User: The target is a bacterial DUF370 domain-containing protein.

Target sequence: MPAPAVLNVGFYNFVMTDKIVALCSSESAPMRRLVQNLRKEGAVIDATQGRRTKSIIFTSGSQIVLSAISQETLAKRLAAQDGGIGPSTVELEAAEDEMEADEE

Starting nanobody, numbered sequentially along its chain: QVKLEESGGGLVQAGGSLRLSCAASGSVSRILILGWFRQAPGKEREFVADILLLFGNTYYADSVKGRFTIYRDNYKNTVYLQMNSLKPEDTAVYYCNAVERETSAEYWGQGTQVTVSS

The two are predicted to dock like this:
Amino acid sequence: MPAPAVLNVGFYNFVMTDKIVALCSSESAPMRRLVQNLRKEGAVIDATQGRRTKSIIFTSGSQIVLSAISQETLAKRLAAQDGGIGPSTVELEAAEDEMEADEE
Amino acid sequence: QVKLEESGGGLVQAGGSLRLSCAASGSVSRILILGWFRQAPGKEREFVADILLLFGNTYYADSVKGRFTIYRDNYKNTVYLQMNSLKPEDTAVYYCNAVERETSAEYWGQGTQVTVSS
Repeated sequence: MPAPAVLNVGFYNFVMTDKIVALCSSESAPMRRLVQNLRKEGAVIDATQGRRTKSIIFTSGSQIVLSAISQETLAKRLAAQDGGIGPSTVELEAAEDEMEADEE
Repeated sequence: QVKLEESGGGLVQAGGSLRLSCAASGSVSRILILGWFRQAPGKEREFVADILLLFGNTYYADSVKGRFTIYRDNYKNTVYLQMNSLKPEDTAVYYCNAVERETSAEYWGQGTQVTVSS
């Protein structure tokens, strides 16, 4: 099955699927250091709108996208044909992510 | 699943040079970041340098910028730290560190001693 053309990474930010190289967790000290360094180089697209970063999307253009949506949820969207384009997904995603965080 | 083996440490006079090597084995295709930390007696382990393998970017602690260079052999799972203009303050055990892509789990080598005499 073909992958969706775009991936909704939150707040109606979309990443072209053919530009995605890796999806990684953001929750470790080395990942926080990596993000800090890339931000100083202007290589960060922040799609969190100030919410807690839950995942890091590595792109083929040597930039990263920060998302407030978990790596697991983004992976499910990539498996779905619509890439998570539906309206109001950010509010639902924030509630779901809060439940997932509490379970940790 | 990732094993790291450091080599190249030793005793050197101030102003001298050393090259450290870290050979990675095991599940090496999953490594996102390879780098070096160091720990001097009585101090906490501190970041020295790393390389983001996916993009090739290199990063350095301010204390070593311009003196140390990290690089990777394109055909090996080995990272090198070239240390020039060494100072007594660089004396420490140097640890190789790897960060796994999917889990962000860290792996550490056993360390190699670098001693810089004045």

Reply: All structures and binding changes here are computed predictions, unconfirmed by measurement.

User: If the binder's isoleucine 33 to asparagine, valine 99 to leucine and serine 104 to alanine were the only differences, would predicted binding remain the same?

Reply: No, it is predicted to fall sharply. The original residues rest on the target's Leu34, Pro30 and Met31, respectively, while the variant has no reliable pose. Putting polar asparagine against leucine may be costly. The starting design remains the template, our best so far.

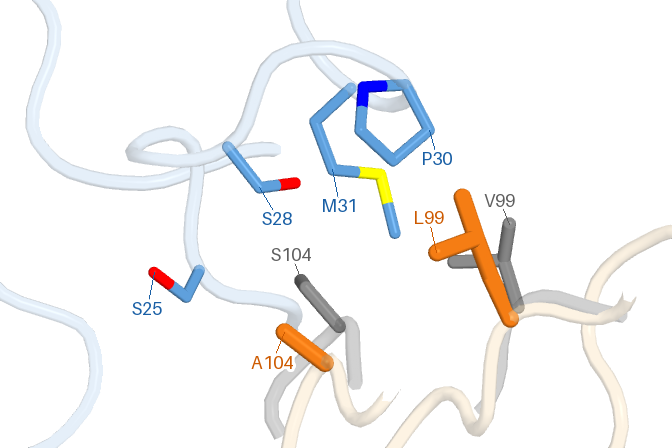
Serine 104 to alanine and valine 99 to leucine, overlaid on the earlier pose near Pro30 and Met31, with old side chains gray, new ones orange and target residues blue. The close-ups each come from a single predicted structure, whose polar contacts are dashed; the text counts only contacts that most of the models share.

User: Is a variant with isoleucine 33 to serine and phenylalanine 55 to arginine expected to keep, gain or lose binding?

Reply: It is likely to lose a great deal, and cannot be placed confidently. Phe55 lies against the target's Phe58, Ser62, Gln63 and Ile64. A charge there, or a small polar residue facing the target's Leu34, could spoil hydrophobic packing.

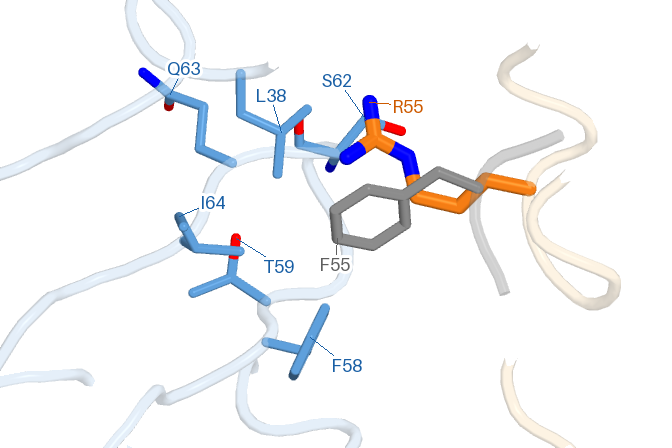
Phenylalanine 55 to arginine, overlaid on the earlier pose near the target's Phe58, Ser62, Gln63 and Ile64.

User: Is serine 104 to glutamine better, worse or the same?

Reply: About the same, by prediction, so the template stays. The longer CDR3 side chain still touches the target's Met31 and adds hydrogen bonds to its Ser28 and Ser25 backbone. These may merely replace bonds to water.

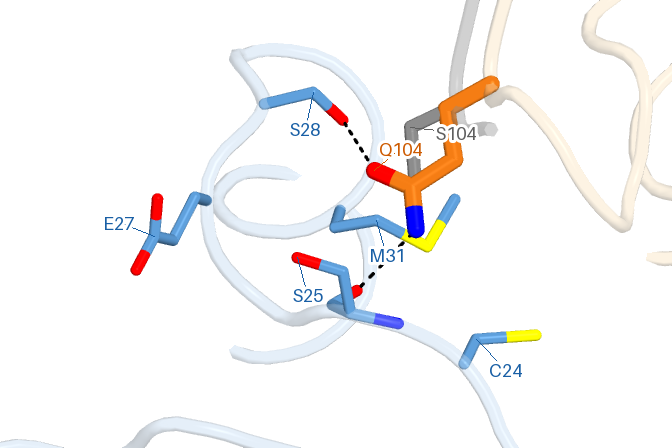
Serine 104 to glutamine beside the target's Ser25, Ser28 and Met31.

User: Could phenylalanine 55 to tryptophan, arginine 101 to leucine and serine 104 to glutamine together boost predicted binding?

Reply: Yes, a boost is predicted, and this becomes the template. Trp55 keeps phenylalanine's contacts and reaches the target's Leu38. Leu101 adds the target's Ala22 to Cys24, and Gln104 hydrogen-bonds to its Ser25, though binder Leu52 leaves target Phe58. Since glutamine alone changes little, the added hydrophobic packing at 55 or 101 probably helps.

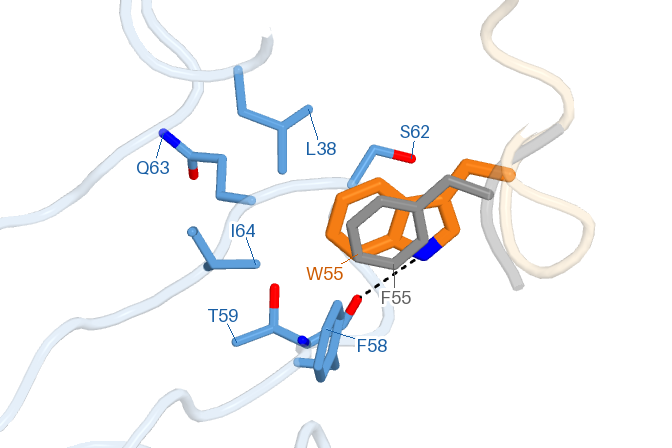
Phenylalanine 55 to tryptophan among the target's Leu38, Phe58, Ser62, Gln63 and Ile64.

User: Does tyrosine 59 to tryptophan leave modelled binding intact?

Reply: Yes, and it is predicted to improve it. Tyrosine contacts Asn37 and Glu41 on a target helix, hydrogen-bonding to Glu41. Tryptophan does the same and also covers that helix's Leu34 and Leu38, plausibly burying more hydrophobic surface. Trp59 joins the template.

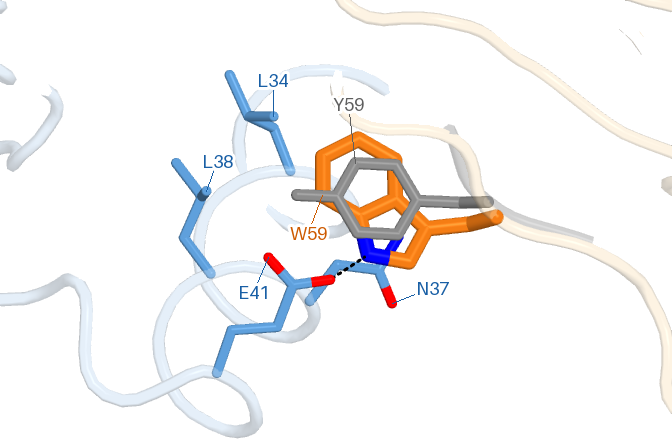
Tyrosine 59 to tryptophan against the target's Leu34, Asn37, Leu38 and Glu41.

User: Would leucine 32 to phenylalanine, tryptophan 59 to valine and glutamate 106 to leucine be expected to raise or lower binding?

Reply: They are predicted to lower it greatly. Val59 reaches only the target's Arg33 and Asn37, giving up both leucines and Glu41. Phe32 keeps the target's Met31 but loses Phe58, and Leu106 only grazes its Pro30. Binder Ile33 and Trp55 also lose hydrophobic contacts, so the damage looks widespread. The template stands.

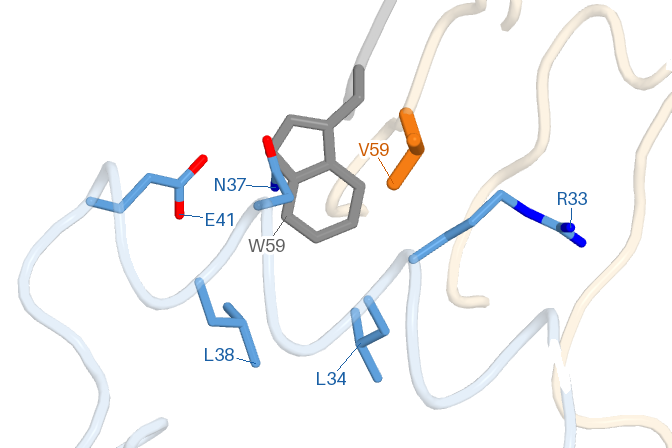
Tryptophan 59 to valine beside the target's Arg33, Leu34, Asn37, Leu38 and Glu41.

User: If leucine 54 to tyrosine were the only difference, would computed binding remain the same?

Reply: No, a steep drop is predicted, so leucine stays. This CDR2 residue nestles against Val21 and Phe58 on the target's strands, whereas tyrosine makes no lasting contact. The spot seems too tight for a large ring with a polar tip.

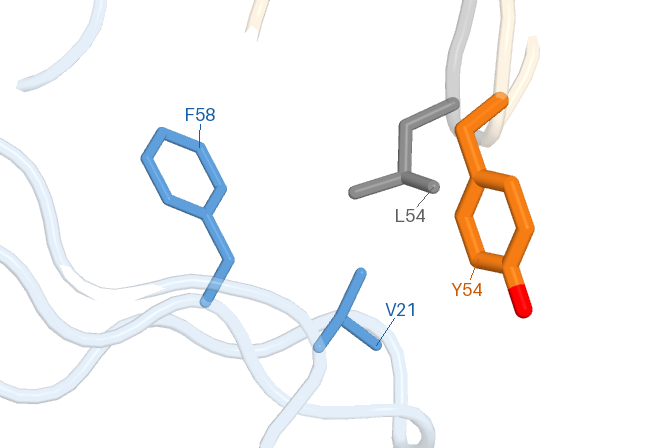
Leucine 54 to tyrosine near the target's Val21 and Phe58.

User: Is tryptophan 59 to phenylalanine expected to keep, gain or lose binding?

Reply: It is likely to keep it, leaving the template unchanged. Phenylalanine loses the target's Leu34 and the hydrogen bond to Glu41, but still lies against Asn37, Leu38 and Glu41. Binder Gln104 gains a bond to target Ser28. A ring reaching Leu38 may matter more than bonding to Glu41.

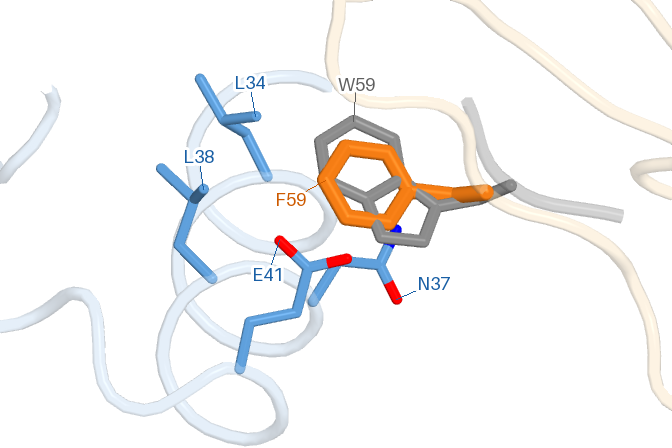
Tryptophan 59 to phenylalanine against the target's Leu34, Asn37, Leu38 and Glu41.

User: Is combining leucine 32 to alanine, asparagine 57 to aspartate and leucine 101 to aspartate better, worse or the same?

Reply: Far worse in the prediction, with no dependable pose. Asn57 hydrogen-bonds to the target's Glu41, which could repel aspartate. Ala32 offers less surface to the target's Met31 and Phe58, and Asp101 would put charge against its Ala22 and Cys24. Any of these could be responsible.

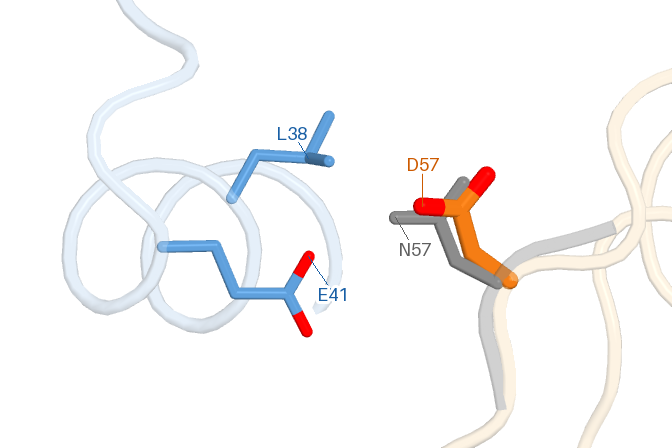
Asparagine 57 to aspartate, overlaid on the earlier pose near the target's Leu38 and Glu41.

User: Could tryptophan 59 to asparagine with glutamate 106 to lysine boost predicted binding?

Reply: No, it is predicted to reduce binding severely, and the complex becomes uncertain. Asparagine lacks the broad ring that covers the target's helix, while lysine reverses the charge beside the target's Pro30. Their effects cannot be separated.

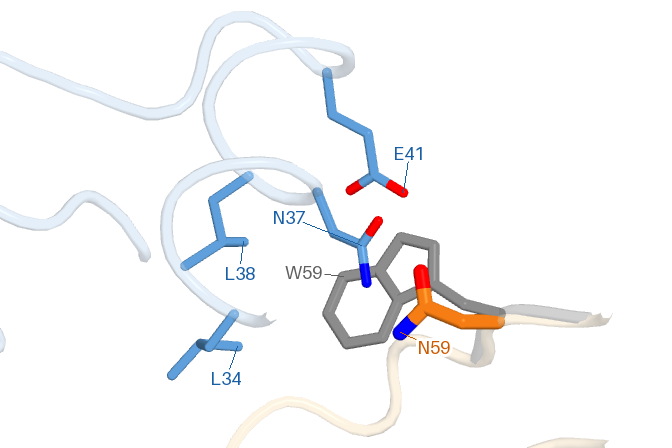
Tryptophan 59 to asparagine, overlaid on the earlier pose near the target's Leu34, Asn37, Leu38 and Glu41.

User: Do leucine 52 to asparagine, tryptophan 59 to tyrosine and glutamine 104 to leucine leave modelled binding intact?

Reply: No, they are predicted to impair it badly, with no convincing pose. Tyr59 undoes an earlier gain but is compatible with a pose in earlier designs. That casts suspicion on polar Asn52 facing the target's Leu34, or on Leu104, which removes an amide near its Met31.

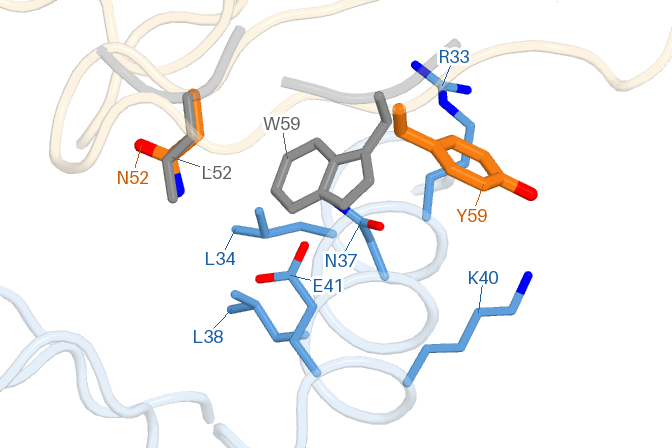
Tryptophan 59 to tyrosine and leucine 52 to asparagine near the target's Leu34, Asn37, Leu38 and Glu41.

User: Would tryptophan 55 to tyrosine with glutamate 100 to isoleucine be expected to raise or lower binding?

Reply: They are predicted to raise it, and both enter the template. Tyr55 gives up the target's Leu38 and Ile64, keeps Phe58, Ser62 and Gln63, and hydrogen-bonds to the backbone of Thr59 and Gln63. Binder Leu101 loses target Cys24. The new bonds may anchor the ring, but position 100, which makes no steady contact before or after, could contribute indirectly.

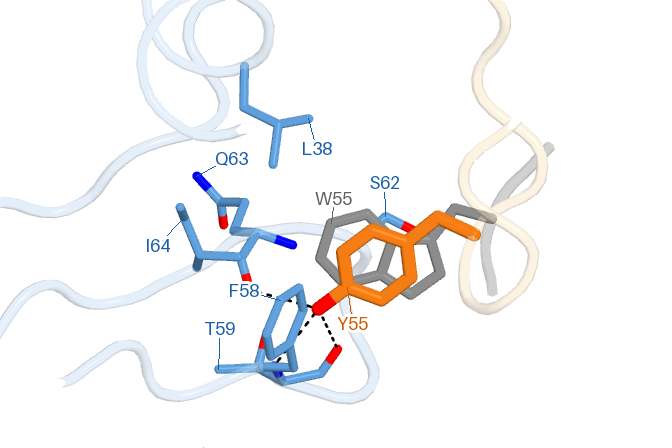
Tryptophan 55 to tyrosine among the target's Phe58, Thr59, Ser62 and Gln63.

User: If leucine 52 to isoleucine were the only difference, would computed binding remain the same?

Reply: No, it is predicted to decrease, so leucine stays. Both residues touch the target's Leu34 and Leu38, but binder Trp59 now loses those leucines and its bond to target Glu41. Isoleucine branches nearer the backbone and may displace the ring, apparently outweighing new contacts by binder Leu32, Tyr55 and Asn57.

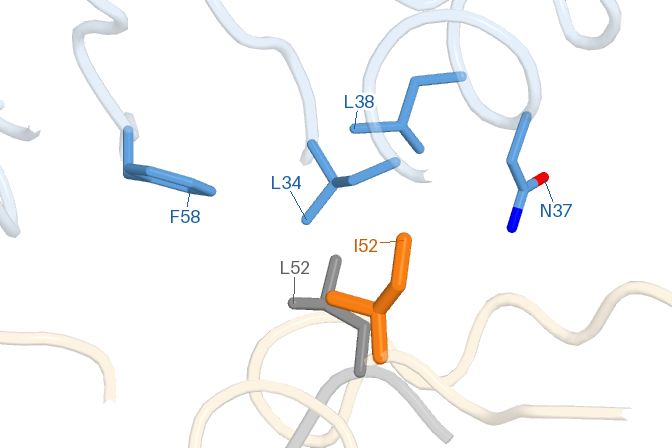
Leucine 52 to isoleucine against the target's Leu34 and Leu38.

User: Is tyrosine 55 to leucine with glutamate 106 to tyrosine expected to keep, gain or lose binding?

Reply: It is likely to lose heavily. Leu55 touches only the target's Ser62, with no backbone hydrogen bonds, and binder Ile33 leaves target Leu34. Tyr106 keeps the target's Pro30 and bonds to Arg33, which seemingly cannot make up for those losses.

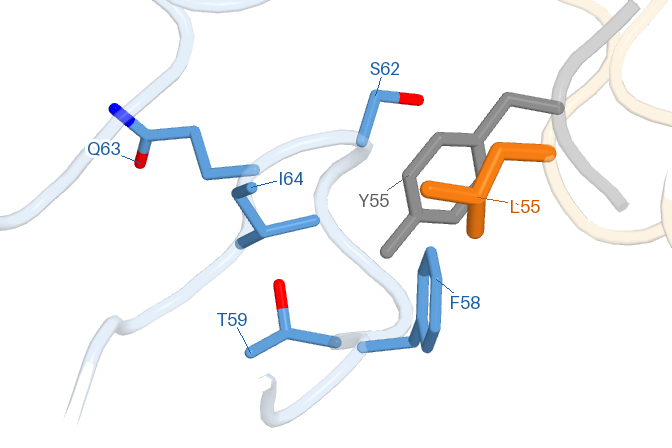
Tyrosine 55 to leucine near the target's Phe58, Thr59, Ser62 and Gln63.

User: Is leucine 52 to aspartate with tyrosine 55 to phenylalanine better, worse or the same?

Reply: Much worse, as modelled, without a trustworthy pose. Phe55 lacks the hydroxyl for bonding to the target's backbone, yet the starting design accommodates it. The likelier cause is Asp52 placing charge against the target's Leu34 and Leu38.

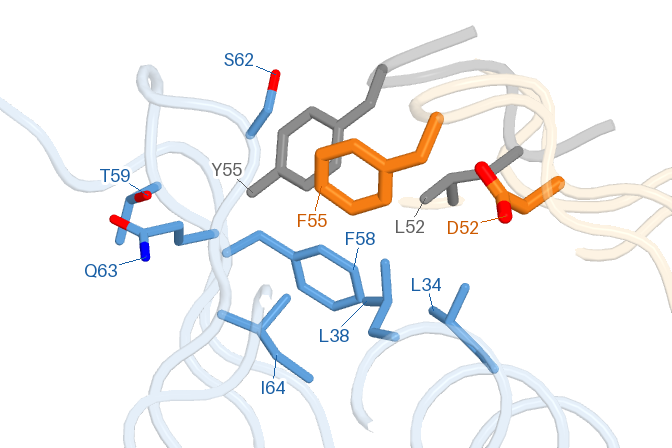
Tyrosine 55 to phenylalanine and leucine 52 to aspartate near the target's Leu34, Leu38, Phe58 and Gln63.

User: Could tyrosine 55 to valine with glutamate 106 to threonine boost predicted binding?

Reply: No, a large loss is predicted, and no pose is reliable. Valine is probably too short to span the target's Phe58 to Gln63, and its side chain cannot hydrogen-bond. Shortening Glu106 beside the target's Pro30 may also matter. The template stands.

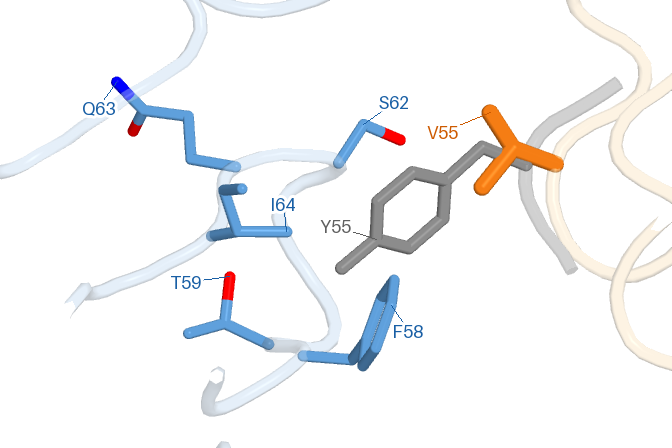
Tyrosine 55 to valine, overlaid on the earlier pose near the target's Phe58, Thr59, Ser62 and Gln63.

User: Which design is best overall?

Reply: The template carrying Tyr55, Trp59, Ile100, Leu101 and Gln104, which has a confidently modelled interface and is predicted to bind far better than the start.

Final sequence: QVKLEESGGGLVQAGGSLRLSCAASGSVSRILILGWFRQAPGKEREFVADILLLYGNTWYADSVKGRFTIYRDNYKNTVYLQMNSLKPEDTAVYYCNAVILETQAEYWGQGTQVTVSS

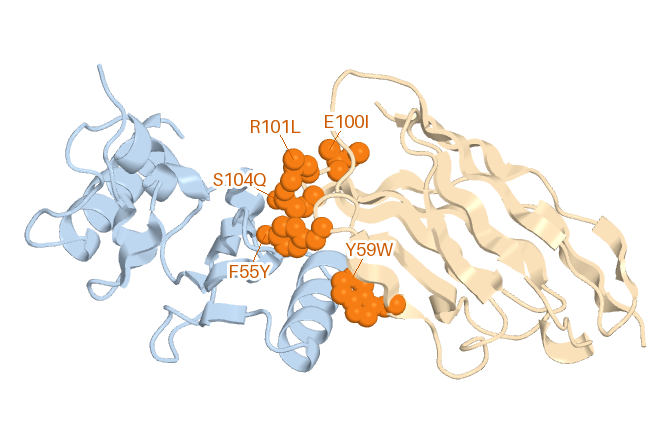
The final complex, with the target pale blue, the binder pale orange and side chains that differ from the start as orange spheres.

User: What does this target want from a binder?

Reply: The predictions favor hydrophobic coverage of its helix and strands, largely from CDR2. Binder position 59 suits tryptophan or phenylalanine reaching the target's Leu38. Position 55 suits an aromatic ring by the target's Phe58, with tyrosine also bonding to the backbone. Leucine is preferred at 52, against the target's Leu34 and Leu38, and at 54, against Val21 and Phe58.

With less direct evidence, they favor keeping hydrophobic Leu32, Ile33, Val99 and Leu101 in the binder, along with Asp50 for its salt bridge to target Arg33, Asn57 for target Glu41, and Glu106 beside target Pro30. Position 104 accepts serine or glutamine.

They argue against tyrosine at 54 and isoleucine at 52. From combined mutations only, they also disfavor polar or charged residues at 33 and 52, nonaromatic ones at 55 and 59, and negative charge facing the target's Glu41.